Interviewer: The target is a ribosomal subunit interface protein from Staphylothermus, possibly a single domain of it, and the starting design is a 68-residue minibinder. How does it sit?

Target: MRKTRIKTLNLNLEEIKLEDLANIIEYVEEHVREYLEQVLPPKSEYDIIVKITHEGDKITLFLDIGVKAGYIDIMNYNKILGDAINEARRIFERELRKYKQVEKVSTQ

Starting design: MKIIPIYPKRTKGGIIIILLIAINFKKKPTKKEKFLLFLVKKFLKEVDEERKKEGFIPKKFKYEIKKN

Modelled complex:
Amino acid sequence: MRKTRIKTLNLNLEEIKLEDLANIIEYVEEHVREYLEQVLPPKSEYDIIVKITHEGDKITLFLDIGVKAGYIDIMNYNKILGDAINEARRIFERELRKYKQVEKVSTQ
Amino acid sequence: MKIIPIYPKRTKGGIIIILLIAINFKKKPTKKEKFLLFLVKKFLKEVDEERKKEGFIPKKFKYEIKKN
């Protein structure tokens, strides 16, 4: 099941460089991985694909997670994956808000 | 447009695939960029096929932030 979210923020997109996006993607992957390591049984198998695109007037995060299910499934994988996605969304948004030009101007 | 692929690294505990970034300030992709996007798309299809074969439960998410 695909989940898509769109949000409008007044960001100074021109200040966002390739290096900044690389840092953001690493933070997102790291936090998703750490969350999965905390909630999944030991030695669980998973994969994480993170992609970010910058198209001038928008920045898009694509997150694609796979978790190998056991033959006896007492875990709620849908909830776990949903929570991991919410964590990634929060990290992504937090890092991008550092480029919110309106807040910097309004402090004067 | 810049595409910086990061090849997957497999570990005993997990498989981590980081696909870094198109910075696309524009416009029309070049022939090279179209080919790279095709390779990324092909690679992602192969991941989907491997997941199905190995019994992985997938979850996909897209989050778009627009400038107002």
């Amino acid at each position: 099941m695909r989940k898509t979210r769109i949000k409008t923020l007044n960001l100074n997109l021109e200040e966002i460089k390739l290096e900044d996006l690389a840092n953001i993607i690493e933070y997102v992957e790291e936090h998703v991985r750490e969350y999965l390591e905390q909630v999944l049984p030991p030695k669980s198998e998973y994969d994480i694909i993170v992609k970010i695109t910058h198209e001038g007037d928008k920045i898009t995060l694509f997150l694609d997670i796979g978790v190998k299910a056991g033959y006896i499934d007492i875990m709620n994988y849908n909830k776990i994956l949903g929570d991991a996605i919410n964590e990634a969304r929060r990290i992504f948004e937090r890092e991008l808000r550092k480029y919110k030009q309106v807040e910097k101007v309004s402090t004067q | 447009m810049k595409i910086i692929p990061i090849y997957p690294k497999r570990t005993k505990g997990g498989i981590i695939i980081i696909l870094l970034i198109a910075i696309n300030f524009k416009k029309k992709p070049t022939k090279k960029e179209k080919f790279l996007l095709f390779l990324v798309k092909k690679f992602l299809k192969e991941v989907d096929e491997e997941r199905k074969k190995e019994g992985f439960i997938p979850k996909k998410f897209k989050y778009e932030i627009k400038k107002n």

Designer: It extends the target's sheet. The binder's second strand pairs with the edge at target Tyr46 to Val50, its helix lies across the sheet, and its third strand runs between two target strands, around Arg5 and Leu61. All structures and binding outcomes here are computer predictions, not measurements.

Interviewer: The first candidate puts glutamate in place of the binder's Arg51, tyrosine in place of Phe56 and proline in place of Tyr63. What happens?

Designer: Arg51 forms salt bridges with target Asp47 and Asp64, Phe56 rests on target residues including Tyr46 and Val67, and Tyr63 pairs with target Leu61. The candidate badly underperforms in silico, with no reliable placement. Glutamate probably repels the aspartates, and proline suits strands poorly.

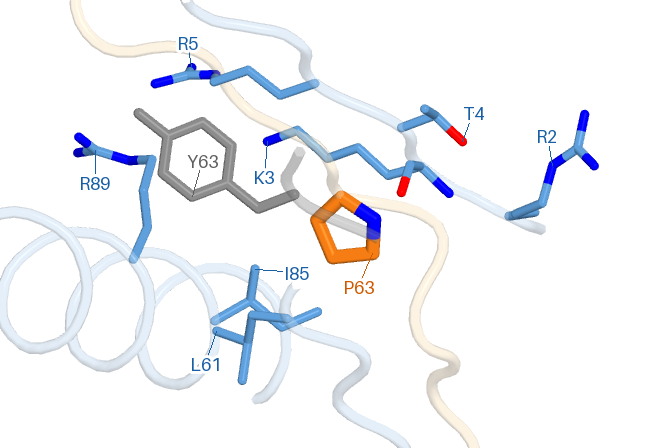
Proline in place of Tyr63, overlaid on the earlier pose near target Arg5, Leu61 and Arg89, with the old side chain gray, the new orange and target residues blue. Dashes in these pictures mark polar contacts in a single prediction; the description keeps to bonds found in a majority of the models.

Interviewer: What about leucine in place of Pro5 and arginine in place of Pro8?

Designer: Neither proline makes lasting target contact. The modelled interface improves, and both swaps enter the current lead. The pose shifts: Leu5 hydrogen-bonds to target Ile52's backbone and touches Leu18, Leu21 and Ala22, while Arg8 reaches target Asp47. Restoring backbone hydrogen-bond donors probably lets the first strand join the sheet.

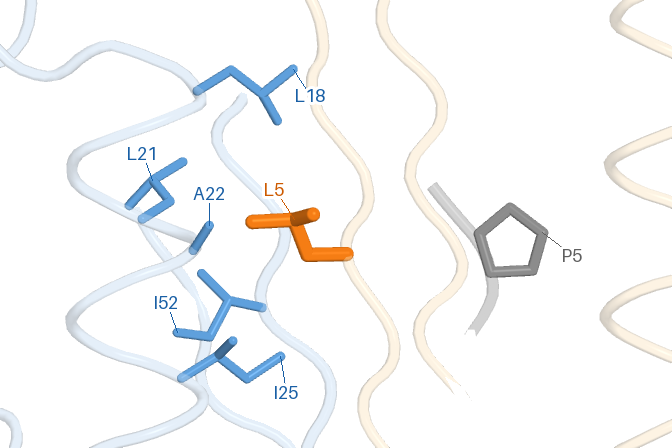
Leucine in place of Pro5 near target Leu21, Ala22 and Ile52, with the old binder overlaid on the new pose.

Interviewer: And leucine in place of Arg51, tryptophan in place of Phe56 and phenylalanine in place of Pro58?

Designer: Arg51 and Phe56 hold their earlier contacts, and Pro58 grazes target Ile65. This candidate is far less likely to bind, by the model. It sits differently, with Leu51 and Trp56 against target Arg89. Losing the arginine's salt bridges is a plausible cause.

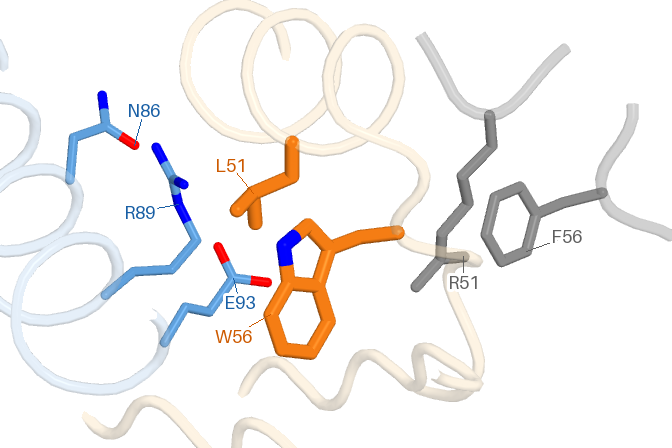
Leucine in place of Arg51 and tryptophan in place of Phe56 near target Arg89 and Glu93, with the old binder overlaid on the new pose.

Interviewer: Take valine in place of Ile6, serine in place of Phe61 and proline in place of Tyr63.

Designer: Ile6 touches target Lys51, and both rings lean on target Arg5 and Arg89. The candidate underperforms in silico. Valine keeps its contact and the backbone pairing survives, but position 63 loses target Lys7, Phe92 and Glu93. Removing both rings may leave too little packing.

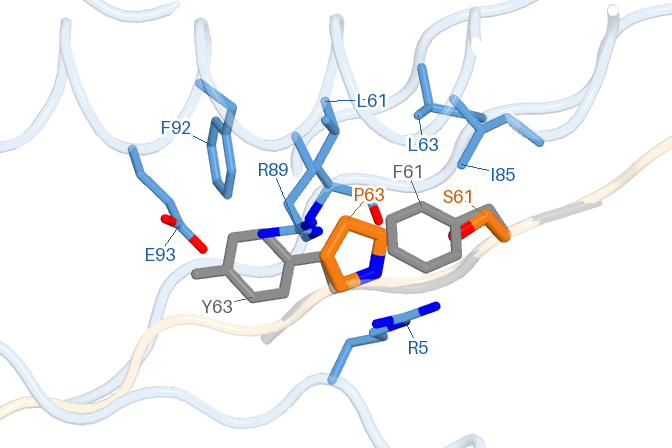
Proline in place of Tyr63 and serine in place of Phe61 near target Arg5, Ile85, Arg89 and Phe92.

Interviewer: How about leucine in place of Phe56 and asparagine in place of Phe61?

Designer: Phe56 spans two target stretches, around Tyr46 and Val67, and Phe61 touches target Arg5, Ile85 and Arg89. Predicted binding is about level, so the current lead stays. Leu56 covers only the Val67 stretch, while Asn61 hydrogen-bonds to target Arg89. Neither ring seems essential.

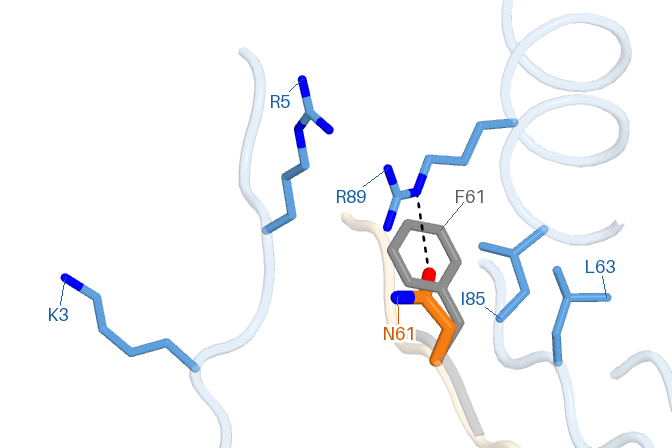
Asparagine in place of Phe61 near target Leu63, Ile85 and Arg89.

Interviewer: Next comes arginine in place of Tyr7, methionine in place of Phe56 and phenylalanine in place of Tyr63.

Designer: Tyr7 faces target Ile25, Glu26 and Glu29, Phe56 spans those two stretches, and Tyr63 hydrogen-bonds to target Glu93. The candidate outperforms in silico, and all three swaps carry forward. Arg7 forms a salt bridge with target Asp47, which Met56 also touches, and Phe63 keeps most of the ring packing without the hydrogen bond. The first strand slides by one residue, so the binder's Ile6 now pairs with target Val50. Better charge matching may help, though no swap is isolated.

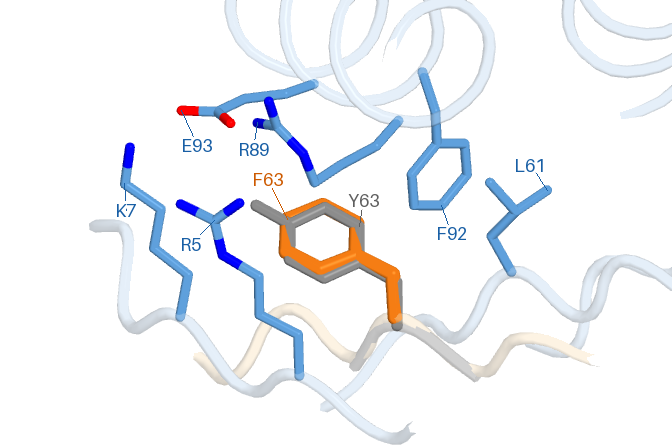
Phenylalanine in place of Tyr63 near target Arg5, Lys7, Arg89 and Phe92.

Interviewer: What of alanine in place of Leu5 and proline in place of Leu44?

Designer: Both leucines now rest on target Ile49, and Leu5 also touches Lys51. Here the modelled interface deteriorates. Ala5 keeps only target Lys51, and Pro44 has no lasting contact. Uncovering the hydrophobic Ile49 probably costs something, and proline may disturb the binder's helix.

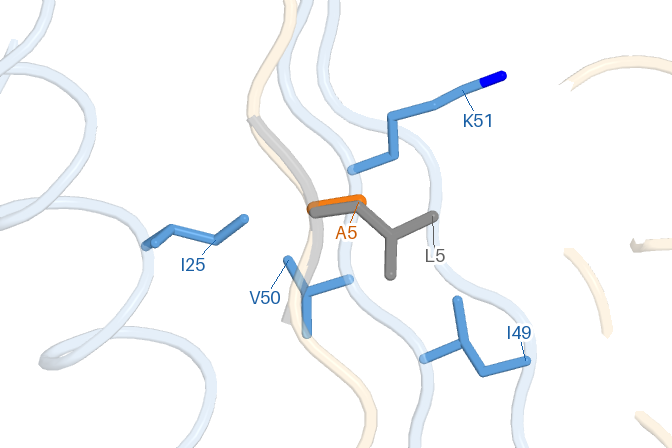
Alanine in place of Leu5 near target Ile49 and Lys51.

Interviewer: And aspartate in place of Arg7 with proline in place of Lys9?

Designer: Both original residues contact target Asp47. The candidate underperforms in silico by a wide margin. Neither replacement holds the target, and the pose shifts so that the binder's second strand takes the sheet edge again. Charge repulsion and a disrupted first strand could each contribute.

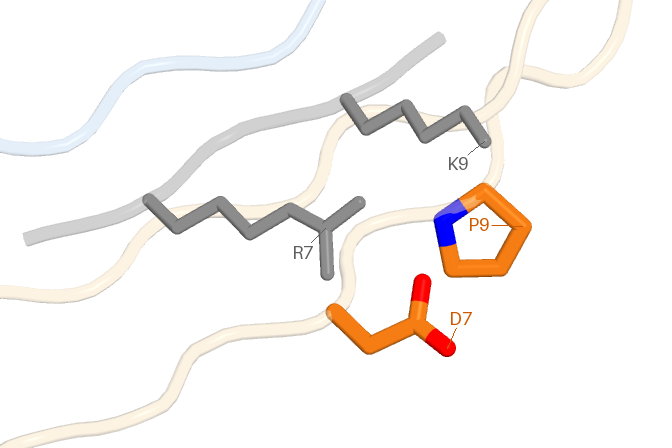
Aspartate in place of Arg7 and proline in place of Lys9, with the old binder overlaid on the new pose and no target residue near enough to draw.

Interviewer: Consider phenylalanine in place of Ile4 and threonine in place of Lys67.

Designer: Ile4 nestles against target Leu21, Ala22 and Ile25, and Lys67 forms a salt bridge with target Glu14. The model sees no real change. Phe4 trades target Leu21 for Leu18, and Thr67 touches target Leu13. Both retain their backbone pairing, which may matter more.

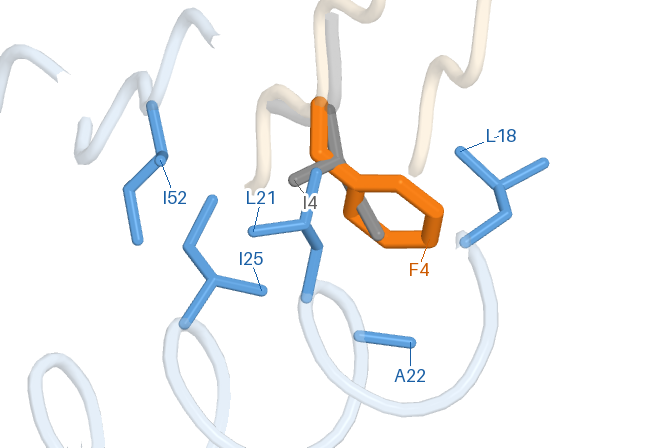
Phenylalanine in place of Ile4 near target Leu18, Ala22 and Ile25.

Interviewer: What about glutamate in place of Met1 and arginine in place of Lys66?

Designer: Met1 only brushes target His54 and Glu55, while Lys66 touches target Ile6 and pairs with Lys7 and Leu9. The modelled interface holds steady. Glu1 stays peripheral and Arg66 repeats the lysine's contacts, so the current lead remains.

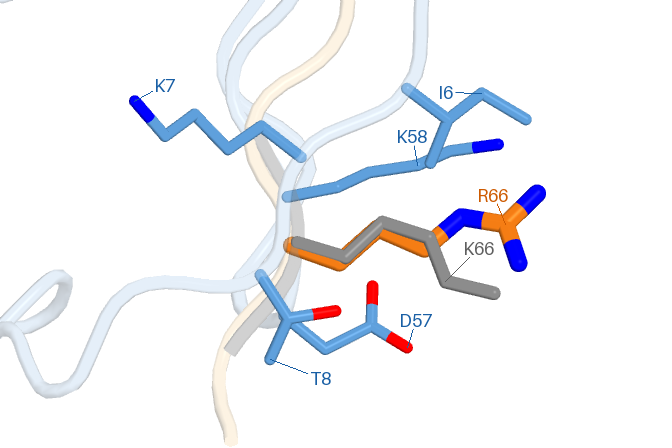
Arginine in place of Lys66 near target Ile6, Lys7 and Thr8.

Interviewer: Now methionine in place of Leu5, valine in place of Ile6 and arginine in place of Asp48?

Designer: Leu5 covers target Ile49, Ile6 meets target Ile25 and Glu29, and Asp48 sits near the like-charged target Asp64. The candidate performs about equally in silico. The hydrophobic swaps preserve their contacts. Arg48 gains a salt bridge to target Asp64 while the binder's Lys60 loses one, perhaps an even exchange.

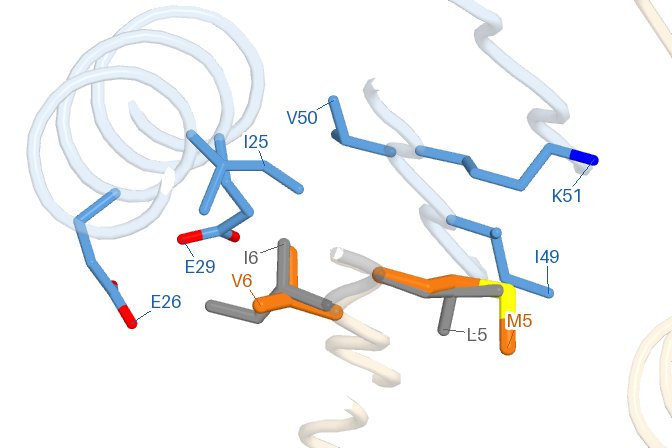
Valine in place of Ile6 and methionine in place of Leu5 near target Ile25, Ile49 and Lys51.

Interviewer: And leucine in place of Asp48 with valine in place of Ile65?

Designer: Asp48 is beside target Asp64, and the binder's Ile65 sits among target Leu9, Ile59, Phe92 and Leu96. Binding is about as likely, by the model. Leu48 makes no lasting contact, and Val65 still reaches target Leu9 and Leu96. Relieved repulsion might offset the reduced packing.

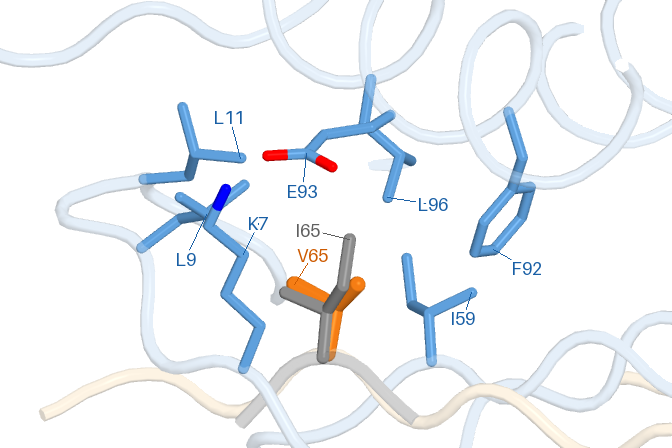
Valine in place of Ile65 near target Leu9, Phe92 and Leu96.

Interviewer: How do glutamate in place of Lys2 and methionine in place of Ile6 fare?

Designer: Lys2 pairs with target His54 and lies along Leu18 and Leu21, while Ile6 pairs with target Val50. The modelled interface deteriorates. Both pairings disappear, with Glu2 moving to target Lys51 and Thr53, and Met6 to target Ile49. The strand seems to slip out of register.

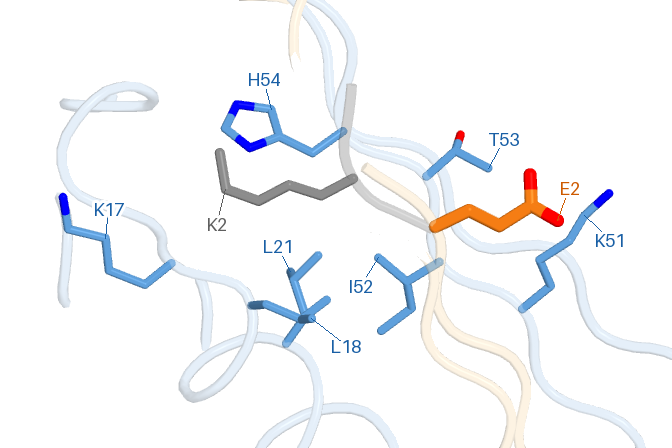
Glutamate in place of Lys2 near target Lys51, Thr53 and His54.

Interviewer: Take glycine in place of Lys62 and arginine in place of Lys66.

Designer: Lys62 lies over target Thr4, Thr60 and Phe62, and Lys66 touches target Ile6. The prediction hardly moves. Gly62 gives up the side-chain packing, but both positions keep their backbone hydrogen bonds, suggesting that the backbone does most of the work there.

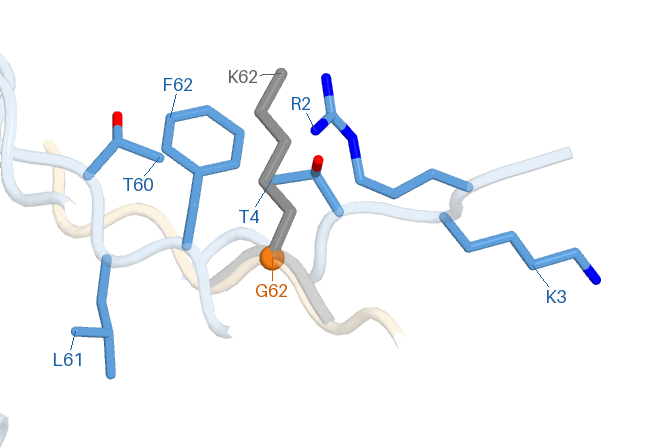
Glycine in place of Lys62 near target Thr4, Thr60 and Phe62.

Interviewer: What about tyrosine in place of Arg8 and tryptophan in place of Ile65?

Designer: Arg8 now pairs with target Ile48 and forms a salt bridge with Glu29, while the binder's Ile65 occupies the Leu9 and Phe92 pocket. The candidate is less likely to bind, by the model. Trp65 touches more of the target, but Tyr8 loses both interactions, and the binder's Arg51 loses some hold on the aspartates. Those losses may outweigh the added packing.

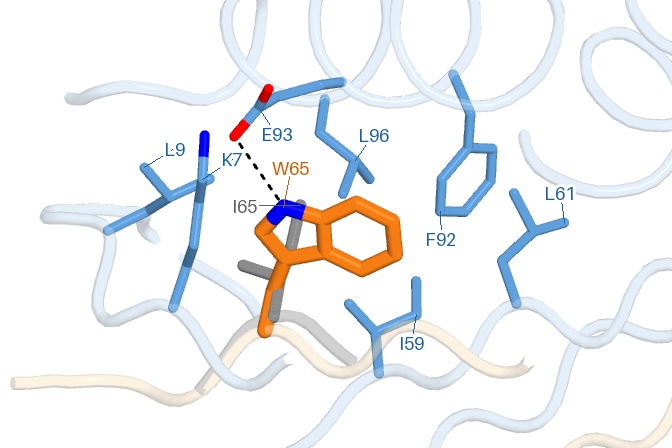
Tryptophan in place of Ile65 near target Leu9, Phe92, Glu93 and Leu96.

Interviewer: And methionine in place of Phe61 with aspartate in place of Glu64?

Designer: Phe61 touches target Leu63, Ile85 and Arg89, and Glu64 pairs with target Arg5 and Lys7. It is a draw in silico. The replacements preserve those contacts, and Asp64 on the binder adds a hydrogen bond to target Thr60. Both positions appear tolerant.

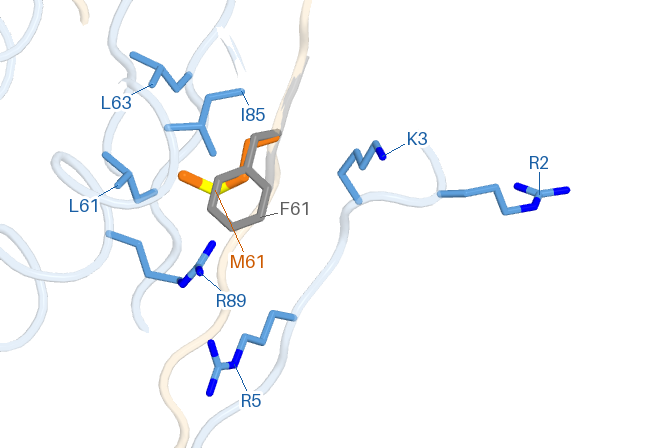
Methionine in place of Phe61 near target Leu63, Ile85 and Arg89.

Interviewer: Then tryptophan in place of Ala22 and glutamine in place of Glu64?

Designer: Ala22 touches target Leu18, and Glu64 lies against target Ile6 and Lys58. The modelled interface is essentially unchanged, leaving the current lead standing. Trp22 finds no additional partner. Gln64 keeps the backbone pairing and hydrogen-bonds to target Thr60, so a negative charge seems optional.

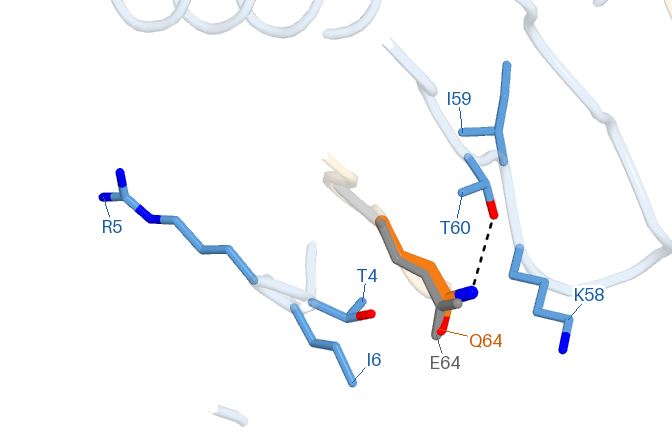
Glutamine in place of Glu64 near target Lys58 and Thr60.

Interviewer: How about serine in place of Lys2 and leucine in place of Ile6?

Designer: Lys2 lies along target Lys17, Leu18 and Leu21, and Ile6 meets target Ile25, Glu29 and Val50. The candidate is more likely to bind, by the model, and becomes the current lead with both swaps. Ser2 keeps only the backbone bond to target His54, while Leu6 stays paired with target Val50 and also reaches Glu26. Leucine may fit the target helix better, but these small contact changes don't clearly explain the gain.

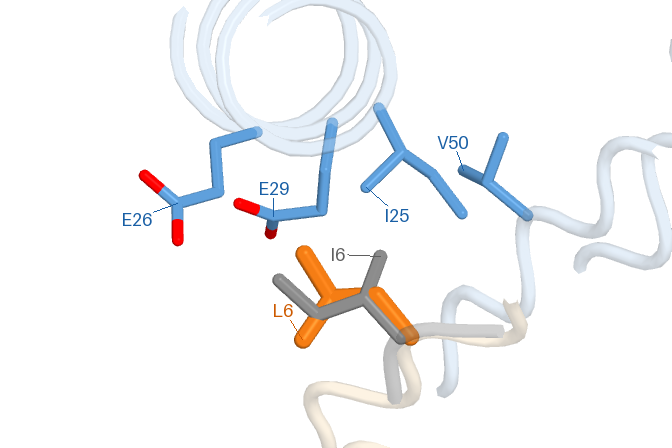
Leucine in place of Ile6 near target Ile25, Glu26, Glu29 and Val50.

Interviewer: And arginine in place of Ser2, asparagine in place of Arg10 and valine in place of Thr11?

Designer: Ser2 pairs with target His54, Arg10 pairs with target Tyr46 and forms a salt bridge with Glu37, and Thr11 skims target Glu45. The modelled interface deteriorates sharply. Arg2 and Val11 make only glancing contact, Asn10 makes none that lasts, and the second strand reclaims the edge. The first strand has probably lost its anchors at both ends.

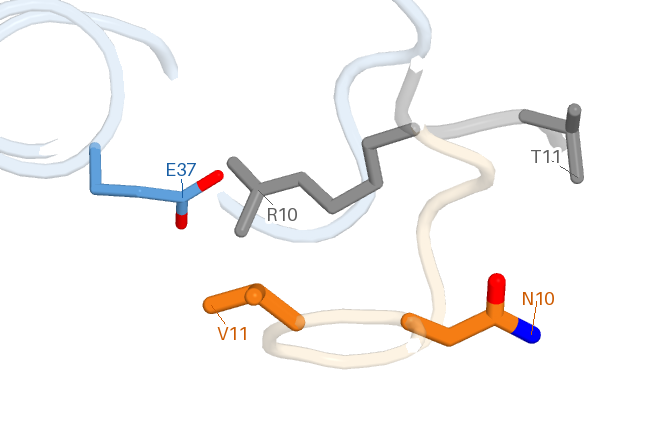
Asparagine in place of Arg10 and valine in place of Thr11 near target Glu37, with the old binder overlaid on the new pose.

Interviewer: Which design is best overall?

Designer: The one carrying Ser2, Leu5, Leu6, Arg7, Arg8, Met56 and Phe63. It far outperforms the start in silico, with a confidently predicted interface.

Final design: MSIILLRRKRTKGGIIIILLIAINFKKKPTKKEKFLLFLVKKFLKEVDEERKKEGMIPKKFKFEIKKN

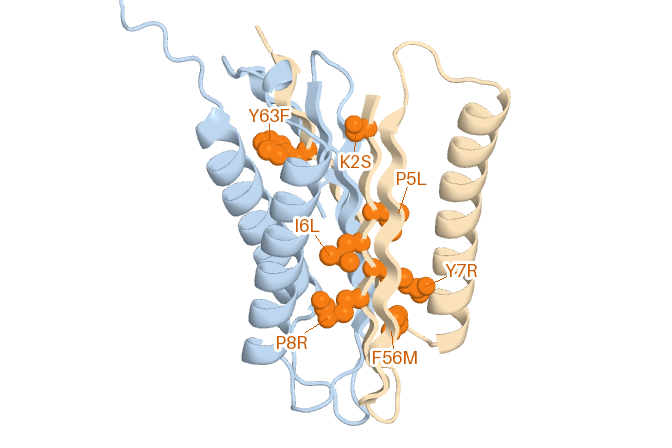
The final complex, with the target pale blue, the binder pale orange and side chains that differ from the start as orange spheres.

Interviewer: So what does this target want from a binder?

Designer: The predictions favor two well-paired strands: binder positions 2 to 10 along target Tyr46 to His54, and 57 to 67 between the target's strands. They favor hydrophobic side chains at binder positions 4 and 6 against target Ile25, at 5 and 44 over target Ile49, and at 65 near target Leu9, plus a ring at 63 by target Phe92. Arginines suit binder positions 7 and 51 near target Asp47, 8 near target Glu29 and 10 near target Glu37. Binder positions 61, 62, 64 and 66 look more forgiving.

The predictions disfavor adding prolines to the paired strands or helix, placing acids at binder positions 7 or 51, and anything that unseats the first strand. Since the swaps come in groups, each single-position preference remains an inference.